# Antibody mutations against a Pseudomonas Cro/Cl family regulator

The target is a Cro/Cl family transcriptional regulator from Pseudomonas: MDGNLGTRLKEERKRLLLSQHDFGAAGGVAENAQGHYERGERLPKSDYLMAVRKIGADVLYVLTGEHESVSSASLSNAEAKIVGHYRELDSIDKSSVSRIASSLSKE

Starting antibody Fv, numbered sequentially along each chain: VH: EVKLEESGGGLVQPGGSMKLSCVASGFTDSRYWVNWVRQSPEKGLEWVAEIYISGSEIVTYYAESVKGRFTISSDKSKRSVYLQMNNLRAEDTGIYFCSLRINLAEYWGQGTLVTVSS VL: QAVVTQESALTTSPGETVTLTCRSSTGAVGNGQIVNWVQEKPDHLFTGLIGGTSKRLPGVPARFSGSLIGDKAALTITGAQTDDEAIYFCALLPIEGVVFGGGTKLTVL

Predicted complex (target, then binder):
Amino acid sequence: MDGNLGTRLKEERKRLLLSQHDFGAAGGVAENAQGHYERGERLPKSDYLMAVRKIGADVLYVLTGEHESVSSASLSNAEAKIVGHYRELDSIDKSSVSRIASSLSKE
Amino acid sequence: EVKLEESGGGLVQPGGSMKLSCVASGFTDSRYWVNWVRQSPEKGLEWVAEIYISGSEIVTYYAESVKGRFTISSDKSKRSVYLQMNNLRAEDTGIYFCSLRINLAEYWGQGTLVTVSS
Amino acid sequence: QAVVTQESALTTSPGETVTLTCRSSTGAVGNGQIVNWVQEKPDHLFTGLIGGTSKRLPGVPARFSGSLIGDKAALTITGAQTDDEAIYFCALLPIEGVVFGGGTKLTVL
């Protein structure tokens, strides 16, 4: 896990379109320290992680390697029912439902 | 297009209570920050409360001036954030905005007026 | 708790470059303090301009830029336009909450 933390931190910085200097500054560290974190040469502290979370870094992903999936907690009850039914469809019916949803959302 | 709509403002007497709502739409992200910010001629912009919403956790923070009186909460299924305001004081008067932060992007609603007056 | 200080008012002319600054009472801005910039136009129309201290938000004109200059955060408008006349707030984002400055009224004459 720790060996991949630096890589995931770099992924998140790049996803946010920030330089090592700017991302590091958000976390209270200099550019070279940010580079050390991303190469796995030094582990970041909790205050750094809480700070970069504030600008949108997915700190849970950085620490664990697991993204939050689209969960029922992020969907309304109606949306969750649709997702549940969709998952039980075969590939042909999934394609049909996707096409209908796309068409109707564009009206 | 991300939209925010505040509601629930109005006139209330000192010591009274009021609940504000913020409905956010036009985004699919599962991790985001919502803040309540109020504006008055005397104090300018003043942060009131903050909620971090993710699939696995909800974290809340309060300005010292409202701690113990105000409660920020969410209903993820409605994409709504609420501000319960109790024991209101004259200095709580202002226009209350919700703001949504998704990564670096920031969106503001149009505000709802809260007037605390006898 | 930080006090965030901005110029109360600045005047510029169309085509000129103007820089607005943002200072924290608790130390140098940018050392663990994220800075956002927000524009207010009448009537209470707030638009985010800069996030993460330097990142221009989508839809924001290229003439706006955010940076750190010494111990301060800066919003620079390169080639100011008459419709840039507005109030500009900086906001510091500590781990808990947000701290707003008093706002700078920018007049473009």

All structures and effects on binding here are computed, not measured, and reflect how a structure prediction model judges the interface.

## Around CDR-L1 and CDR-L2

What do light G30S in CDR-L1 and light K55T in CDR-L2 do to the starting design?

Prediction: The modelled interaction gets weaker. Light K55 lies against target L17, which the shorter threonine no longer does, and light S30 finds no lasting partner. Hydrogen bonds to target R15 and A25 also disappear. The starting design remains the parent sequence, which changes only when a candidate improves on it.

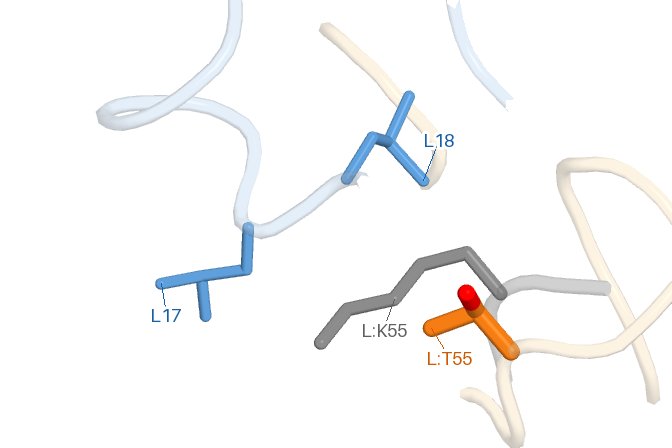
Light K55T beside target L17 and L18, with the old side chain gray, the new one orange and target residues blue. Each close-up shows one of several predicted models, with close polar atoms joined by dashes; the discussion ignores those that don't recur across predictions.

How do light G32F, Q33N and S54R fare in the same loops?

Prediction: The predicted effect is positive, and this candidate becomes the parent sequence. Light F32 covers target G28 and V29, while the backbone hydrogen bond to target A25 passes from light position 32 to 33. Light R54 turns a hydrogen bond with target D22 into a salt bridge. Both added surface and charge pairing may contribute.

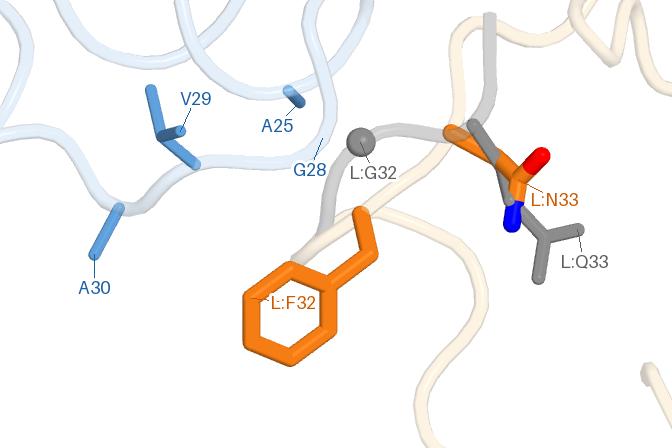
Light G32F and Q33N near target A25, G28 and V29, with the old binder overlaid on the new pose.

What about light N33D and I34T, with heavy S54Q in CDR-H2?

Prediction: Predicted affinity decreases sharply, with no reliable binding pose. In the parent sequence, heavy S54 hydrogen-bonds to target E68, light N33 to target A25, and light I34 rests on target A26 and I55. Polar threonine may suit that hydrophobic patch poorly.

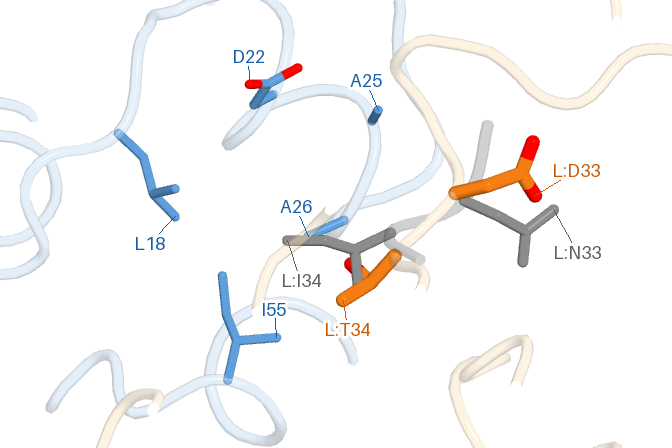
Light I34T and N33D, overlaid on the earlier pose near target A25, A26 and I55.

## CDR-H3 and the surrounding loops

What happens with heavy N103Q and L104Y in CDR-H3?

Prediction: The pair is predicted to be very damaging and leaves the pose uncertain. Heavy N103 ordinarily hydrogen-bonds to target R15 and touches L16, while heavy L104 meets target L18. Both replacements are larger and may not fit.

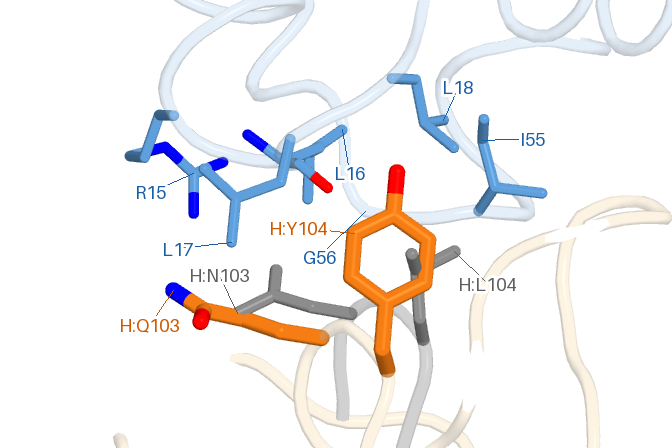
Heavy N103Q and L104Y, overlaid on the earlier pose near target R15, L16 and L18.

What follows from heavy S56N in CDR-H2, light K55S and, in CDR-L3, light I95Y?

Prediction: The modelled interaction gets much weaker. Heavy N56 loses serine's hydrogen bond to target E68. Light S55 gives up target L17 and only grazes L18, and light Y95 keeps target M50 and A51 but loses D47. Any of these losses could matter.

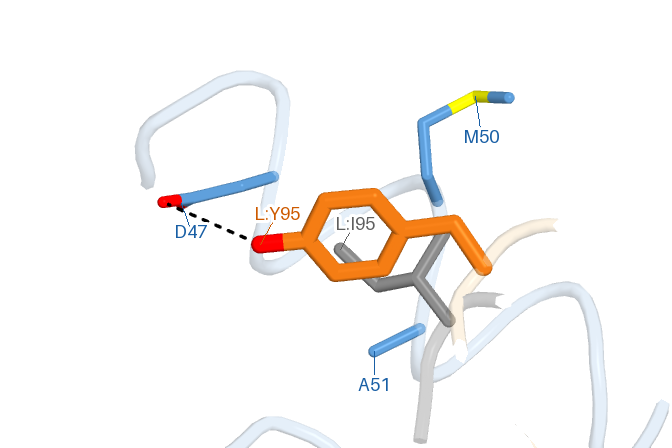
Light I95Y beside target D47, M50 and A51.

How does a candidate with light F32H and K55R compare?

Prediction: The predicted effect is strongly negative, and no dependable pose emerges. Histidine is more polar than the phenylalanine covering target G28 and V29. Arginine keeps lysine's charge but may not reproduce its fit against target L17 and L18.

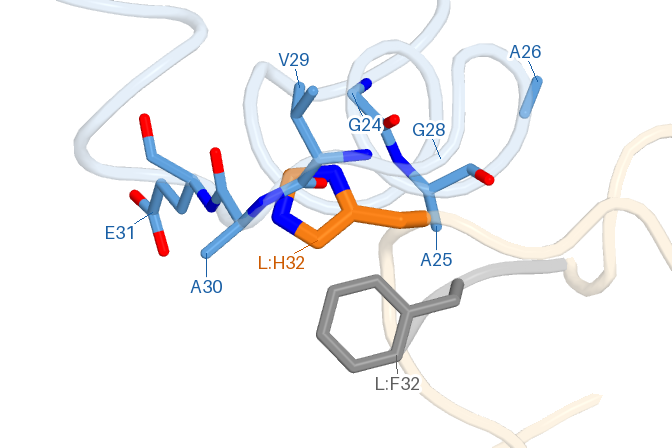
Light F32H, overlaid on the earlier pose near target G28 and V29.

What if heavy Y52G in CDR-H2 joins light G52Y in CDR-L2 and light P94D in CDR-L3?

Prediction: These mutations are predicted to weaken binding greatly, with no clear pose. Glycine removes the heavy-chain ring resting on target R53. Tyrosine may crowd the spot where light G52 skims target L18 and D22, and losing light P94 may loosen a backbone that hydrogen-bonds to target K54.

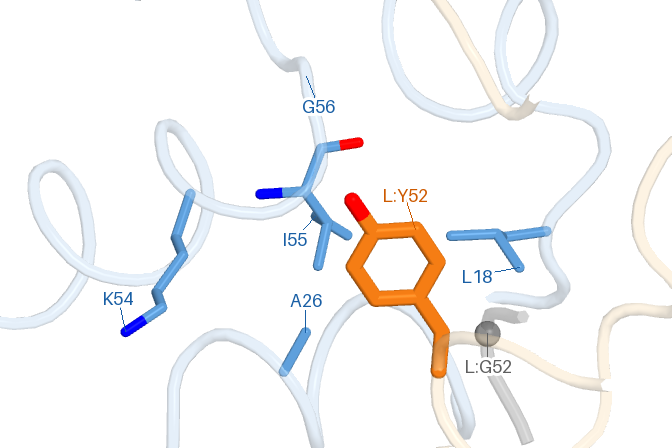
Light G52Y, overlaid on the earlier pose near target L18, A26 and I55.

How does heavy N103Q fare alongside light F32Y?

Prediction: Predicted affinity decreases steeply, and the complex cannot be placed reliably. Glutamine lengthens the side chain facing target R15, and tyrosine adds a hydroxyl to the ring on target G28 and V29. Heavy N103Q is again a suspect, though it is not tested alone.

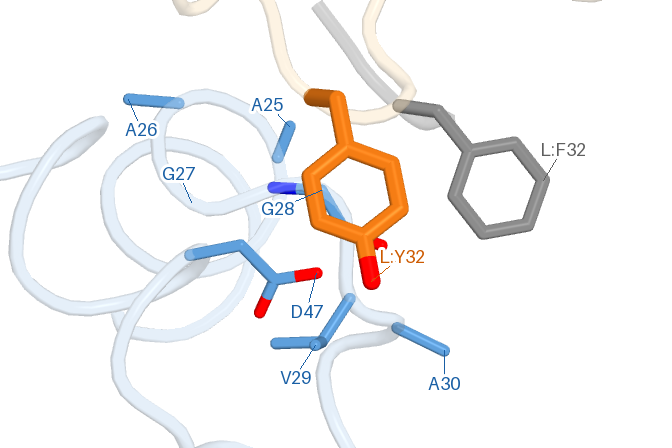
Light F32Y, overlaid on the earlier pose near target G28, V29 and D47.

## CDR-H1 and the light-chain loops

What comes of heavy W33Y in CDR-H1 with light F32I and E96D?

Prediction: The candidate is predicted to be damaging. Heavy W33 hydrogen-bonds to the backbones of target R53 and K54; tyrosine keeps only the first bond, adding one to that arginine's side chain. Light I32 leaves target G28 and V29, while light position 96 stays marginal to target K54.

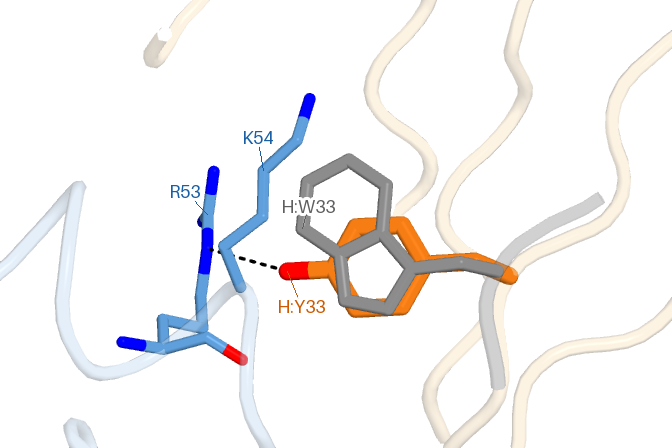
Heavy W33Y beside target R53 and K54.

What is the effect of heavy R31E and E57M with light L93Y?

Prediction: The modelled interaction gets far weaker, without a trustworthy pose. Heavy R31 in CDR-H1 forms a salt bridge with target D58, which glutamate would probably repel. Methionine cannot keep heavy E57's salt bridge to target R53, and tyrosine adds bulk where light L93 meets target K54.

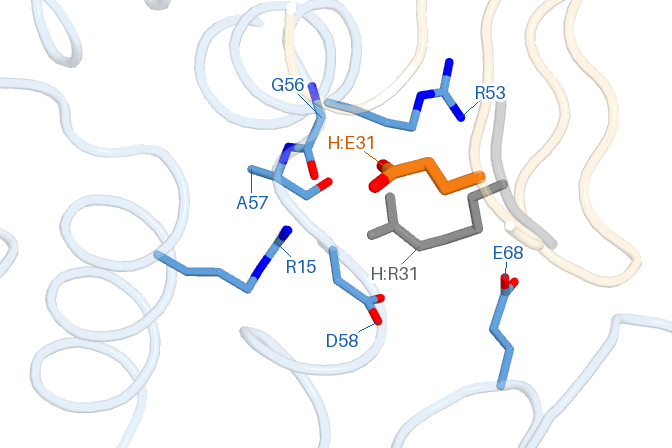
Heavy R31E, overlaid on the earlier pose near target R15, G56 and D58.

And heavy S30I in CDR-H1 with light I34V in CDR-L1?

Prediction: Predicted affinity increases, and both mutations enter the parent sequence. Heavy S30 has no stable partner, whereas isoleucine reaches target loop residues E68, S69 and V70. Light V34 preserves the contacts with target A26 and I55. The new packing is a plausible cause, although neither mutation is isolated.

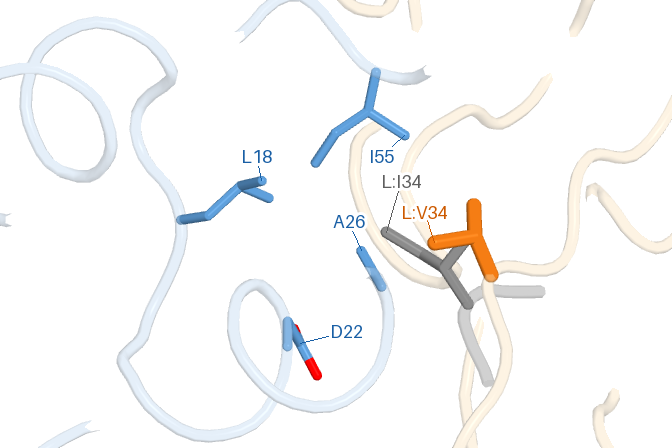
Light I34V beside target A26 and I55.

What do light R54T in CDR-L2 and light P94T and G97E in CDR-L3 do?

Prediction: The predicted effect is negative. Light T54 offers target D22 only a hydrogen bond in place of the salt bridge. Light T94 retains its backbone bond to target K54, but light E97 loses the one glycine makes, perhaps because the loop needs glycine's flexibility.

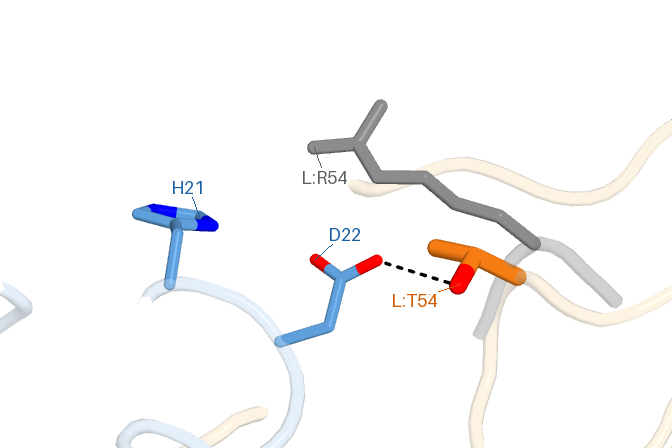
Light R54T beside target H21 and D22.

## The loops facing target R15, K54 and E68

How do heavy Y52Q, R101K and L104K perform?

Prediction: They are predicted to weaken binding severely, leaving the pose unresolved. Glutamine removes the ring against target R53, and lysine may miss heavy R101's hydrogen bond to the target K54 backbone. Heavy K104 would put a charge beside hydrophobic target L18.

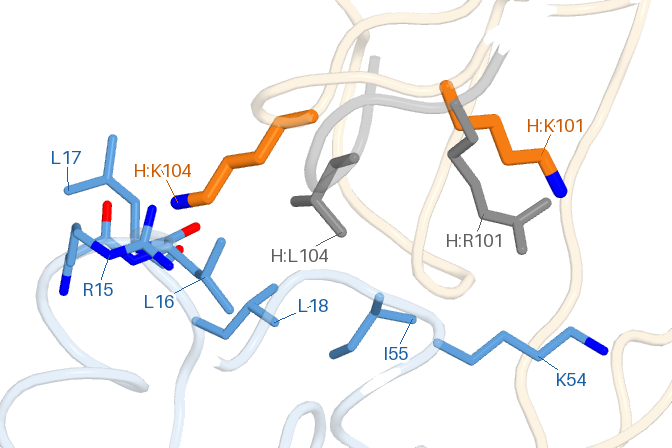
Heavy L104K and R101K, overlaid on the earlier pose near target L18, K54 and I55.

What about heavy R31K with light F32Y and P94Y?

Prediction: Predicted affinity decreases greatly, and no convincing pose remains. Lysine keeps the charge of heavy R31 but may not engage both target D58 and the G56 backbone. The tyrosines add bulk where light F32 covers target G28 to A30 and light P94 bonds to target K54.

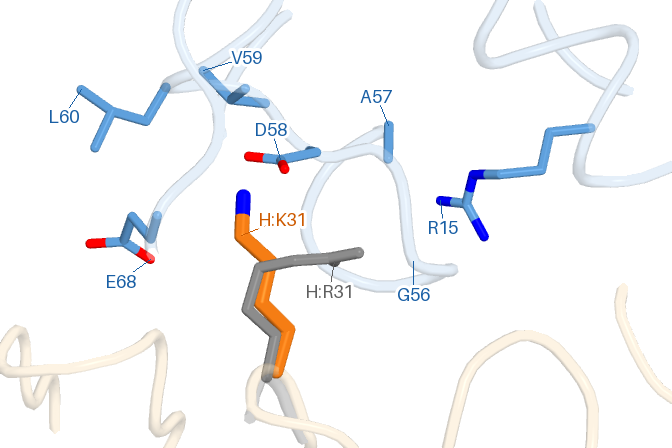
Heavy R31K, overlaid on the earlier pose near target G56 and D58.

What results from heavy E50Y in CDR-H2 with light G30D and P94D?

Prediction: The combination is predicted to be highly damaging, with no settled pose. Two mutations alter partners of target K54, removing heavy E50's salt bridge and replacing light P94's rigid ring. They seem likelier causes than the change at light G30, which only brushes target H21 and A25.

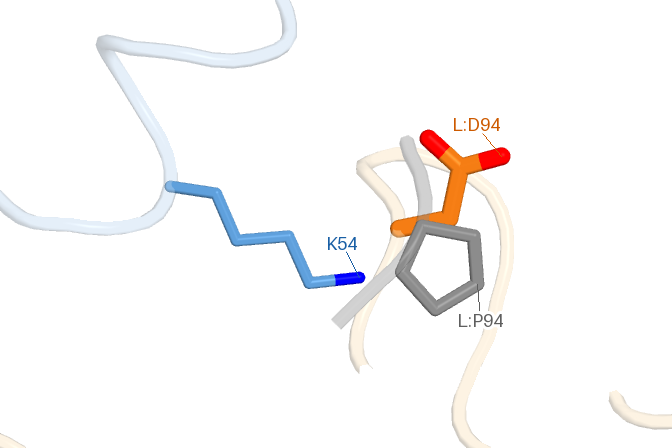
Light P94D, overlaid on the earlier pose near target K54.

How does heavy I53T in CDR-H2 fare with heavy N103D and E106Q in CDR-H3?

Prediction: The candidate is predicted to be advantageous and becomes the parent sequence. Heavy D103 converts the hydrogen bond with target R15 into a salt bridge and still touches target L16. Heavy positions 53 and 106 make no lasting target contact before or after, so adding charge without length at 103 is the likeliest explanation.

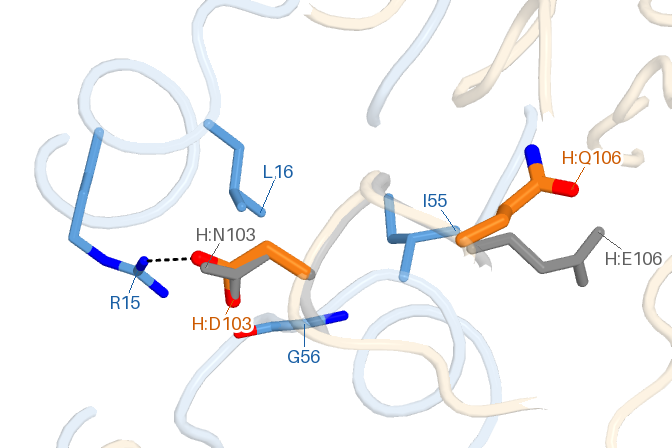
Heavy N103D and E106Q, shown with target R15 and L16.

What happens with heavy G55A in CDR-H2 and light G52P and L93G?

Prediction: The modelled interaction gets weaker. Heavy A55 keeps its backbone bond to target E68 and adds packing, and light P52 settles against target L18. However, light G93 loses leucine's faint contacts with target K54 and I55, and other light-chain contacts with target I55 and D47 vanish. The contacts alone do not explain the balance.

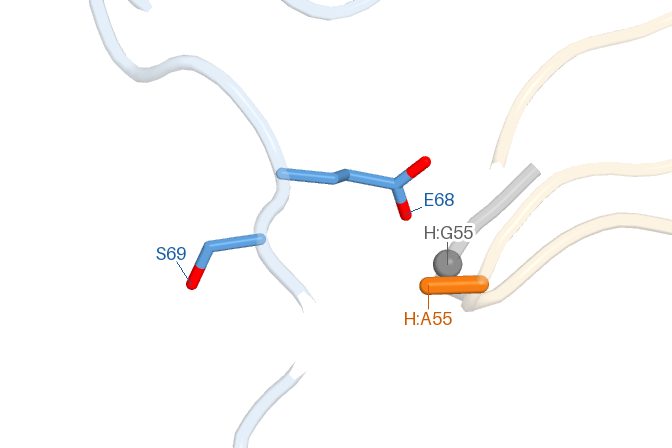
Heavy G55A beside target E68 and S69.

## The whole interface

The best design carries heavy S30I, I53T, N103D and E106Q with light G32F, Q33N, I34V and S54R. It is predicted to bind far better than the start, through a confidently modelled interface.

Its sequence is: VH: EVKLEESGGGLVQPGGSMKLSCVASGFTDIRYWVNWVRQSPEKGLEWVAEIYTSGSEIVTYYAESVKGRFTISSDKSKRSVYLQMNNLRAEDTGIYFCSLRIDLAQYWGQGTLVTVSS VL: QAVVTQESALTTSPGETVTLTCRSSTGAVGNFNVVNWVQEKPDHLFTGLIGGTRKRLPGVPARFSGSLIGDKAALTITGAQTDDEAIYFCALLPIEGVVFGGGTKLTVL

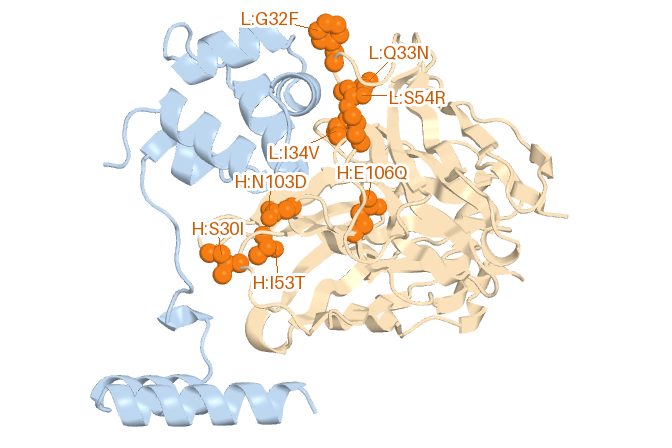
The final complex, with the target pale blue, the binder pale orange and side chains that differ from the start as orange spheres.

The predictions favor complementary charges: heavy D103 for target R15, heavy E50 for target K54, heavy R31 for target D58 and light R54 for target D22. They also favor aromatic heavy W33 and Y52 against target R53, light F32 over target G28 to A30, and light K55 along target L17 and L18. Aliphatic side chains suit heavy 30 and 104 and light 34 and 95. Small residues at heavy 54 to 56 hydrogen-bond to target E68, while the backbones of light P94 and G97 hold target K54.

The predictions disfavor candidates that break these salt bridges, enlarge heavy 103 or 104, or replace light F32, K55 or P94, even with similar residues. Because every candidate combines mutations, these single-position preferences remain inferences.